User: An exposed phenylalanine lies near acidic residues on this target, a HEAT repeat domain-containing protein from Bacteroides. How does my minibinder meet it?

Target: MEYKSEMKFLLDEIEQTKQQNVARLIDLILNSDDPKVSHEAAFLLVDNFRDERIEDCLISIINDPRWKNRNGTFLFLLGEYTNSSKYLYYLIELIFNNLDDGEIFMGAYGMIIDMQVPLDEKEIHRAIKFLKNEEKKAKKESNKRKKKITDSLLNYLEGQIDICEFYKQFG

Starting binder: RRRRRRRRLDDDDDFDLDDLDEDEQEFVYYAEKAFSPDNPDNPDNDEEIEDFWELLKEADPGTRAFFREAYRQLLRRRL

Computed backbone of the complex, before any changes:
């Protein structure tokens, strides 16, 4: 009996310390003036904790204008943290909003191909609609690179629809 | 197709590029080229990365995990 009470107390202390460390690391990521501190805090956060606030923190910093053109590490860490297909549309839109950023392309590309299958069907359909619109823009602009990216992603997502249909039949 | 470029890593417990299969070597080459501090955006690099993306889709999960770890070390060391 006494040991059960002591174990509960220790578990509560461990959890409280975890919450304090997560909050501290998030604060360093979002508010430090030193990029080295923000990046190292993000590595420590992703490597050592599972907390519902981590994804929101990484998304927030990826979208922060202060980090434009230098946010690839945070995108990579998001992909280390989750393989959820709920980010499929977000990642594709991110590529097309940052076509000149190789780190964004590689990070988003790596996340998309490593996502847990079957992909979320609503995300697939939303992404295809976006990509078909980008295909029209690429033809009008005669943009070979945008066309190649669009064609590759459309081909990939059409294959993922087939996988979704397979899981509906057998799942 | 670009010539394979030996990647500079001074950490012996990470990996040896010569031990990698052809797909792994090509991915490490493009990752290092894309994130070199002296490498400006280059249309040839972008095209090769897109071609390599097609190759990576067919790579086994172990190959992709290796690429992620190599890329992780590049990102952490540049700071």
């Amino acid at each position: 009996m006494e040991y059960k009470s002591e174990m509960k107390f220790l578990l509560d202390e461990i959890e409280q310390t975890k919450q304090q460390n997560v909050a501290r690391l998030i604060d360093l990521i979002l508010n430090s003036d030193d990029p080295k501190v923000s990046h190292e805090a993000a590595f420590l956060l992703v490597d050592n904790f599972r907390d519902e606030r981590i994804e929101d923190c990484l998304i927030s910093i990826i979208n922060d204008p202060r980090w434009k053109n230098r946010n690839g590490t945070f995108l990579f860490l998001l992909g280390e943290y989750t393989n959820s297909s709920k980010y499929l549309y977000y990642l594709i839109e991110l590529i097309f909003n940052n076509l000149d950023d190789g780190e964004i392309f590689m990070g988003a590309y790596g996340m998309i191909i490593d996502m847990q299958v079957p992909l979320d069907e609503k995300e697939i359909h939303r992404a295809i609609k976006f990509l078909k619109n980008e295909e029209k823009k690429a033809k009008k602009e005669s943009n070979k690179r945008k066309k190649k990216i669009t064609d590759s992603l459309l081909n990939y997502l059409e294959g993922q629809i087939d996988i979704c249909e397979f899981y509906k039949q057998f799942g | 197709r670009r010539r394979r470029r030996r990647r500079r890593l001074d950490d012996d417990d990470d990996f040896d590029l010569d031990d990698l299969d052809e797909d792994e070597q090509e991915f490490v080459y493009y990752a290092e080229k894309a994130f070199s501090p002296d490498n400006p955006d280059n249309p040839d690099n972008d095209e090769e990365i897109e071609d390599f993306w097609e190759l990576l889709k067919e790579a086994d999960p172990g190959t992709r995990a290796f690429f992620r770890e190599a890329y992780r070390q590049l990102l952490r060391r540049r700071l």

Reply: That is target Phe76, covered by the binder's arginine-rich third helix. The second helix lies against target Phe105, Tyr109 and Arg145. All structures and binding outcomes here are predictions from a modeled interface, not measurements.

User: What does E50D do in the second helix?

Reply: Computed binding is about unchanged, so the start remains the working design. Binder Glu50 forms a salt bridge with target Arg145, while the shorter aspartate keeps the charge but only grazes target Lys148.

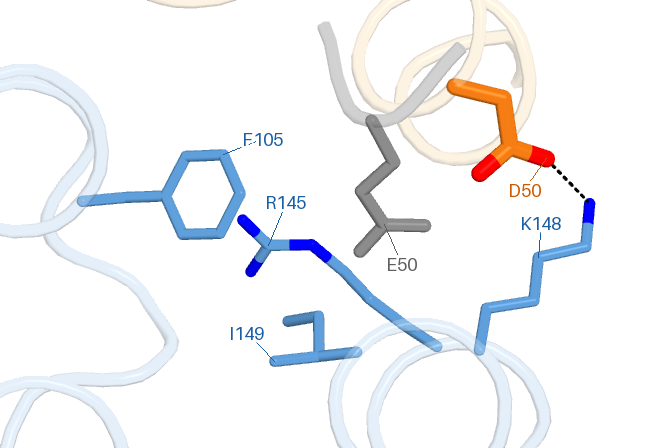
E50D near target Arg145 and Lys148, with the old side chain gray, the new one orange and target residues blue. Each close-up shows one of several predicted models, with close polar atoms joined by dashes; only those that persist from model to model count as bonds in the text.

User: And L56E/R76D?

Reply: This variant is predicted to bind worse. Binder Leu56 rests on target Tyr109 and Ile113, and binder Arg76 pairs with target Glu40. Acids plausibly suit neither spot, but the variant has no reliable placement to confirm this.

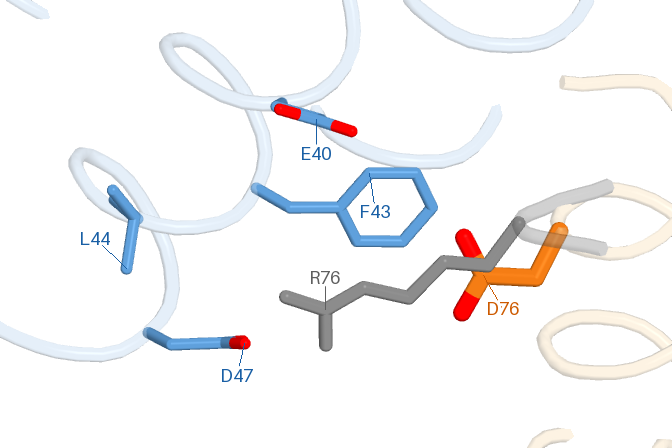
R76D beside target Glu40, Phe43 and Asp47.

User: What about E50F?

Reply: The predicted effect is neutral, and the change is not kept. The ring trades the salt bridge for packing against target Phe105, Lys148 and Ile149, while contacts with target Gly102 and Ile113 disappear elsewhere.

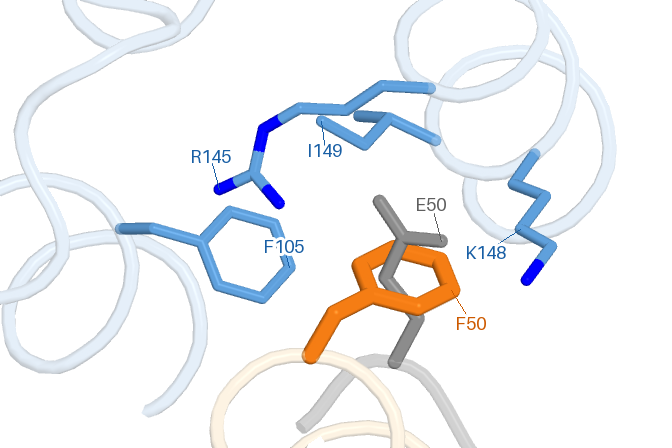
E50F among target Phe105, Arg145, Lys148 and Ile149.

User: How does W53I/L79Q fare?

Reply: Computed binding goes up, making this the working design. In the second helix, Ile53 gives up tryptophan's hydrogen bond to target Tyr109 but nestles against that ring and target Phe105. At the binder's tail, Gln79 adds a hydrogen bond to target His39, which leucine only touches. Either change could be responsible.

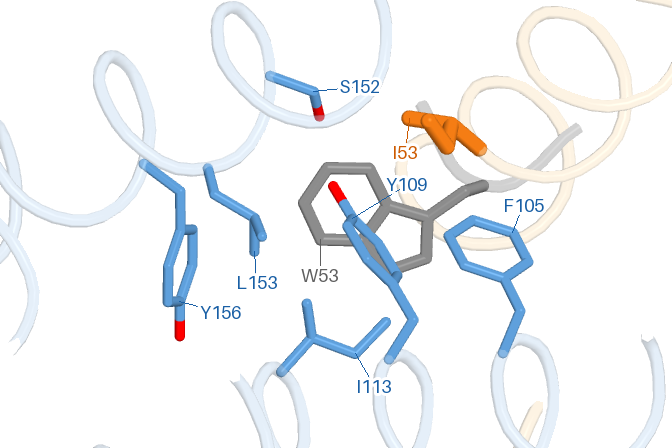
W53I with target Phe105, Tyr109 and Ser152.

User: What happens with L56M/Y71L/R78A?

Reply: It is inferior by the score. Binder Met56 adds contact with target Tyr109, but in the third helix Leu71 loses tyrosine's contact with target Met106. Binder Ala78 forfeits a hydrogen bond to target Thr73 and a salt bridge to target Glu103. These losses probably outweigh the gain.

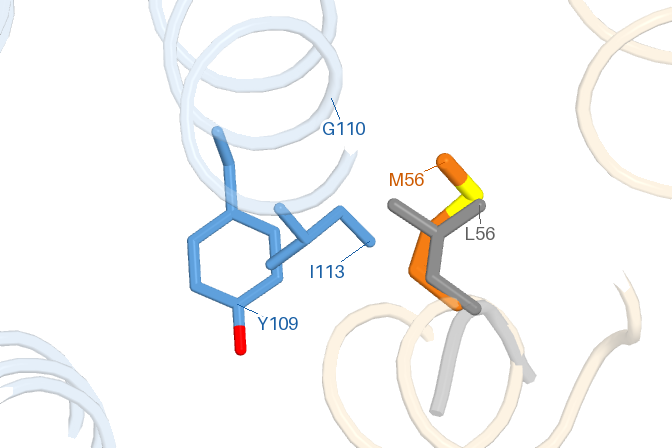
L56M next to target Tyr109, Gly110 and Ile113.

User: And E50A?

Reply: Computed binding goes down. In the working design, Glu50 pairs with target Lys148, which alanine hardly reaches. Aspartate and phenylalanine are tolerated in the starting binder, so this position may need either negative charge or enough bulk to pack.

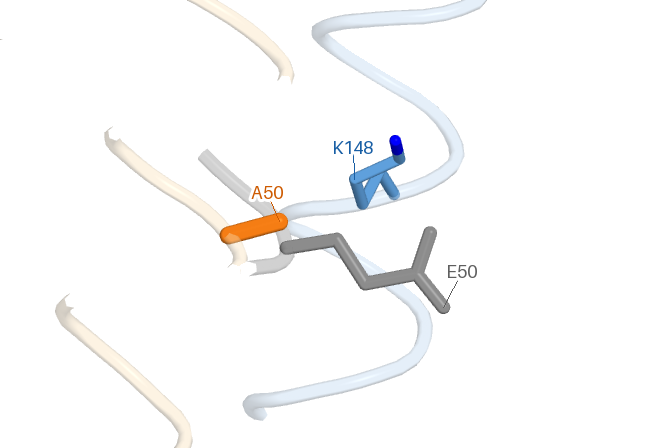
E50A beside target Lys148.

User: What about D46S/Q79F?

Reply: The predicted effect is negative. In the second helix, Ser46 loses aspartate's contacts with target Arg145 and Lys148. Binder Phe79 spreads over target Pro35, Lys36, His39 and Trp67 but lacks glutamine's hydrogen bond. The binder also shifts, and its Arg78 loses the hydrogen bond to target Thr73. Extra packing apparently fails to compensate.

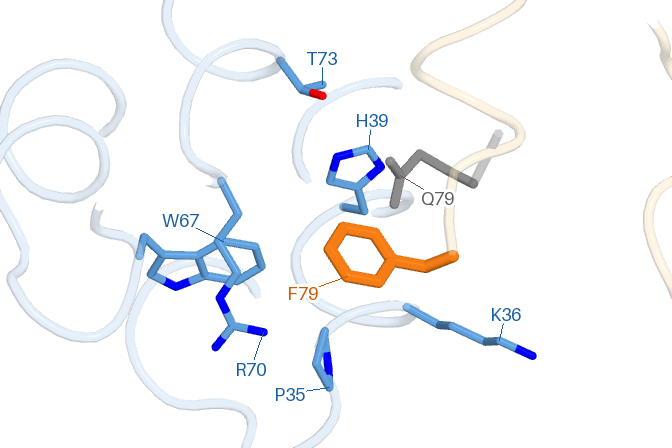
Q79F among target Pro35, Lys36, His39 and Trp67.

User: How does A31I/I49K do?

Reply: It is predicted to bind worse. Binder Ile49 sits against target Phe105, Arg145 and Ile149. Lysine loses the last of these and brings its positive charge near the arginine, a likely repulsion. In the first helix, Ile31 loses alanine's faint contact with target Met106, which may also matter.

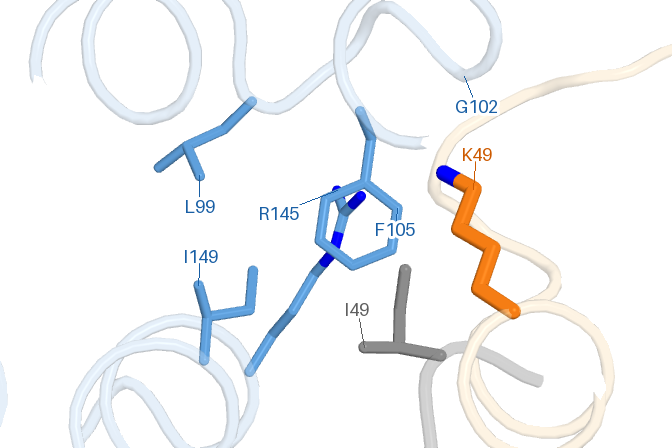
I49K near target Phe105, Arg145 and Ile149.

User: And F35Q/P37Y/R72Q?

Reply: Computed binding drops sharply, and no dependable arrangement emerges. In the working design, Phe35 and Pro37 meet target Gly102 and Glu103, while binder Arg72 lies across target Phe43 and Phe76 and pairs with target Asp47. Both patches are probably disturbed, but the changes cannot be separated.

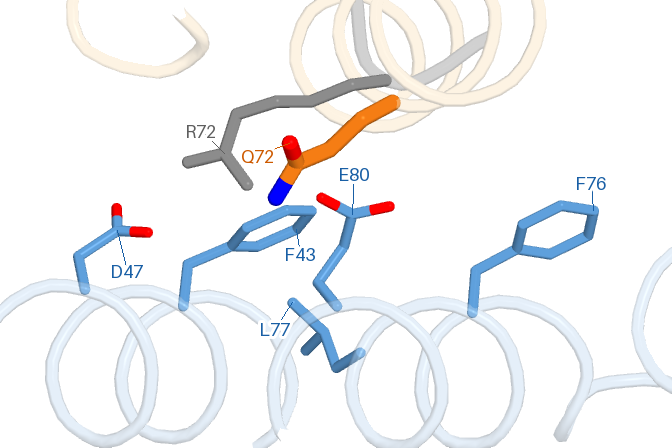
R72Q with target Phe43, Asp47, Phe76 and Glu80.

User: What does R68Y do?

Reply: It is far inferior by the score, with no trustworthy placement. From the third helix, Arg68 bridges target Glu80 and Asp114. Tyrosine is uncharged, which suggests that this acidic patch needs a positive partner.

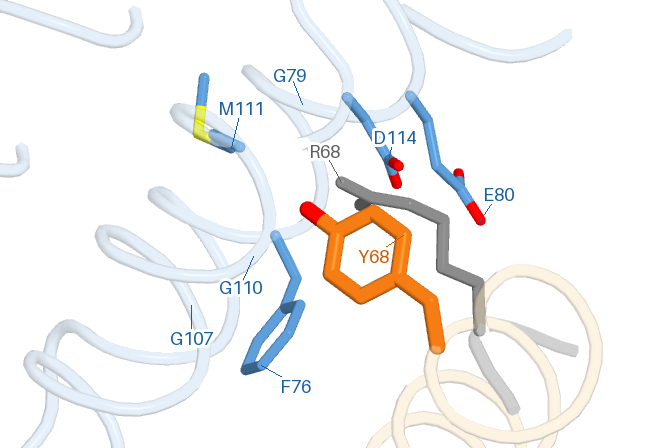
R68Y beside target Phe76, Glu80 and Asp114.

User: What about E50R/R76K?

Reply: The predicted effect is negative. Binder Arg50 replaces the salt bridge to target Lys148 with a meeting of like charges. Binder Lys76 still touches target Phe43, as arginine does, so the charge reversal is the likelier cause, though it is not isolated.

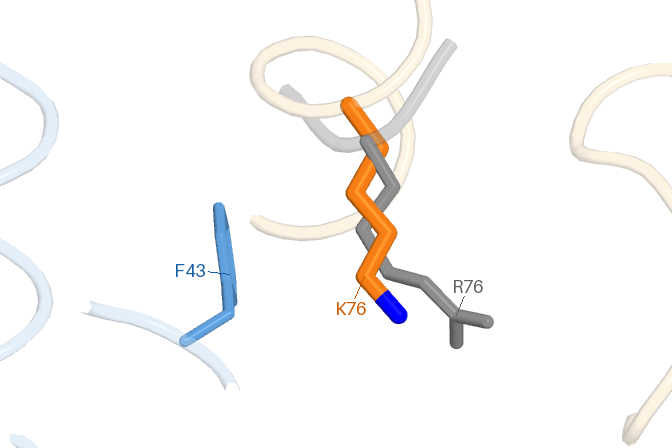
R76K against target Phe43.

User: And Y71H?

Reply: This variant is predicted to bind better and becomes the working design. The smaller ring keeps tyrosine's contacts with target Phe76 and Met106. Binder Ala34 and Phe35 gain packing against target Gly102 and Glu103, respectively. Binder Arg68 exchanges its salt bridge to target Asp114 for a hydrogen bond to the backbone of target Phe76. Histidine may let its neighbors settle closer.

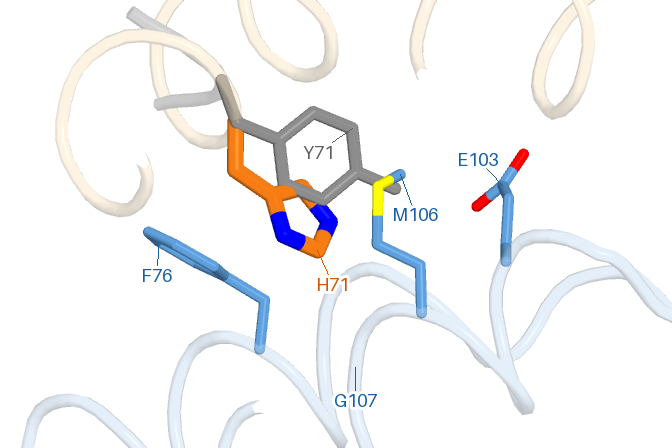
Y71H among target Phe76, Glu103 and Met106.

User: How does I53Y/R64K fare?

Reply: Computed binding goes down. Binder Tyr53 gains target Met106 and Gly110 but leaves Ser152, and binder Phe52 loses target Phe105 and Met106, perhaps through crowding. Binder Lys64 swaps arginine's salt bridge with target Asp114 for a hydrogen bond to the backbone of target Ile113. New salt bridges to target Arg145 apparently do not make up the difference.

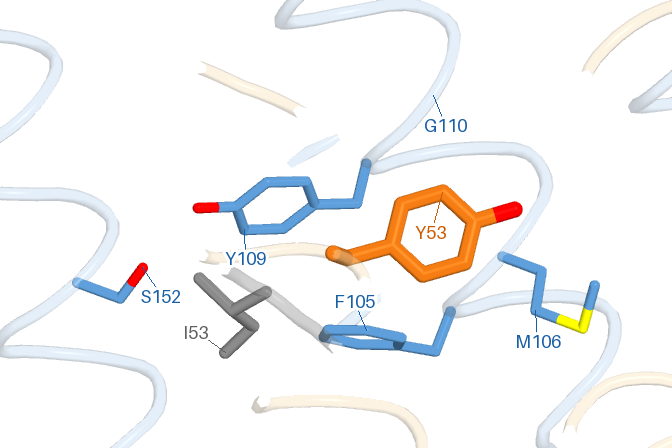
I53Y with target Phe105, Met106, Tyr109 and Gly110.

User: What happens with A34I/N45Q/E58R?

Reply: It is superior by the score, so all three changes carry forward. In the second helix, Gln45 forms a hydrogen bond with target Arg145 that the shorter asparagine lacks. Binder Ile34 loses alanine's contact with target Gly102, which binder Phe35 picks up along with target Phe105. Binder position 58 has no lasting contact either way. The hydrogen bond is a plausible but unproven cause.

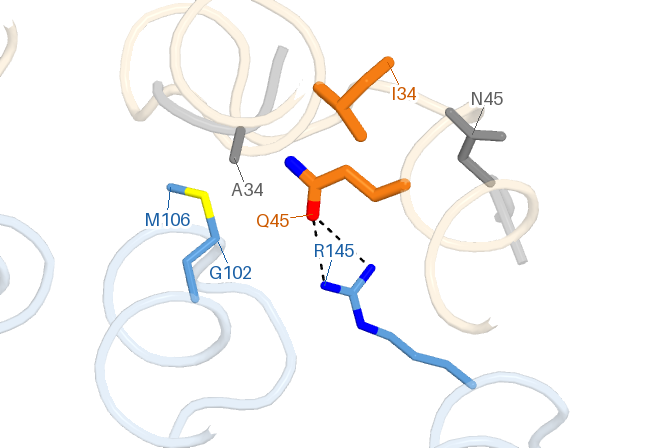
A34I/N45Q near target Gly102, Met106 and Arg145.

User: And D41G?

Reply: The predicted effect is positive, and the change joins the working design. In the binder's loop, Asp41 makes no stable target contact, whereas Gly41 forms a backbone-to-backbone hydrogen bond with target Asp100. Glycine's flexibility, or the removal of an acid near another acid, may allow the approach. Binder Phe27 also gains contact with target Met106, and binder Arg72 regains a salt bridge to target Glu80.

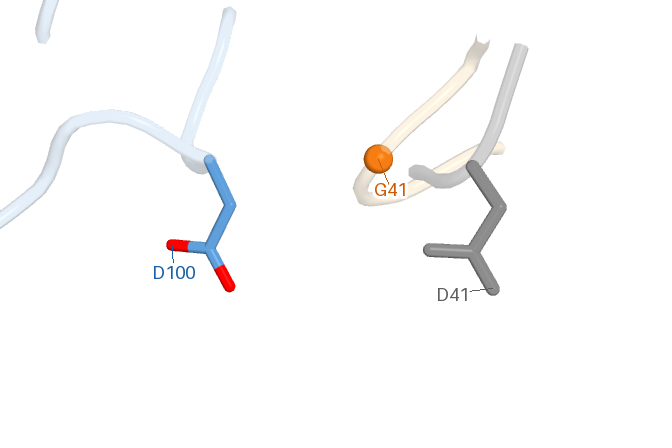
D41G beside target Asp100.

User: Which design is best overall?

Reply: The one carrying A34I/D41G/N45Q/W53I/E58R/Y71H/L79Q, which is predicted to bind far better than the start and has a confidently modeled interface.

Final binder: RRRRRRRRLDDDDDFDLDDLDEDEQEFVYYAEKIFSPDNPGNPDQDEEIEDFIELLKRADPGTRAFFREAHRQLLRRRQ

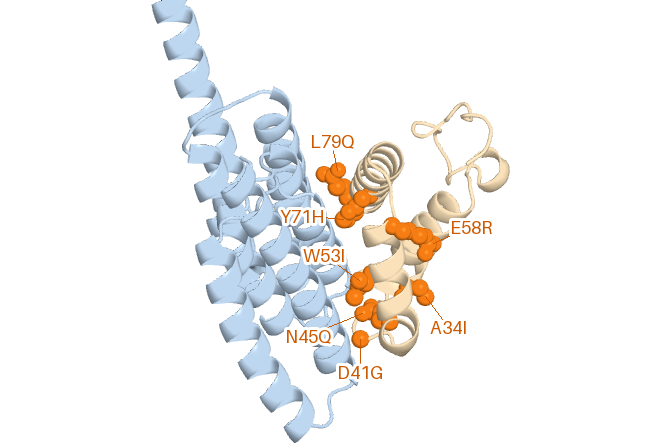
The final complex, with the target pale blue, the binder pale orange and side chains that differ from the start as orange spheres.

User: What does this target want from a binder?

Reply: The predictions favor a hydrophobic center flanked by matched charges. Binder Phe35, Ile49, Phe52, Ile53 and Leu56 cover the patch around target Phe105, Met106 and Tyr109. Binder arginines at 64, 68, 72, 76 and 78 meet the target's acids, with the clearest evidence for Arg68. Binder Gln45, Asp46 and Glu50 offer polar or acidic partners to target Arg145 and Lys148.

On the binder, they also favor a compact histidine at 71, glycine at 41 and, less certainly, glutamine at 79. They disfavor positive charge at 49 or 50, alanine at 50, and variants that strip arginines from the third helix, though much of that evidence comes from combined changes.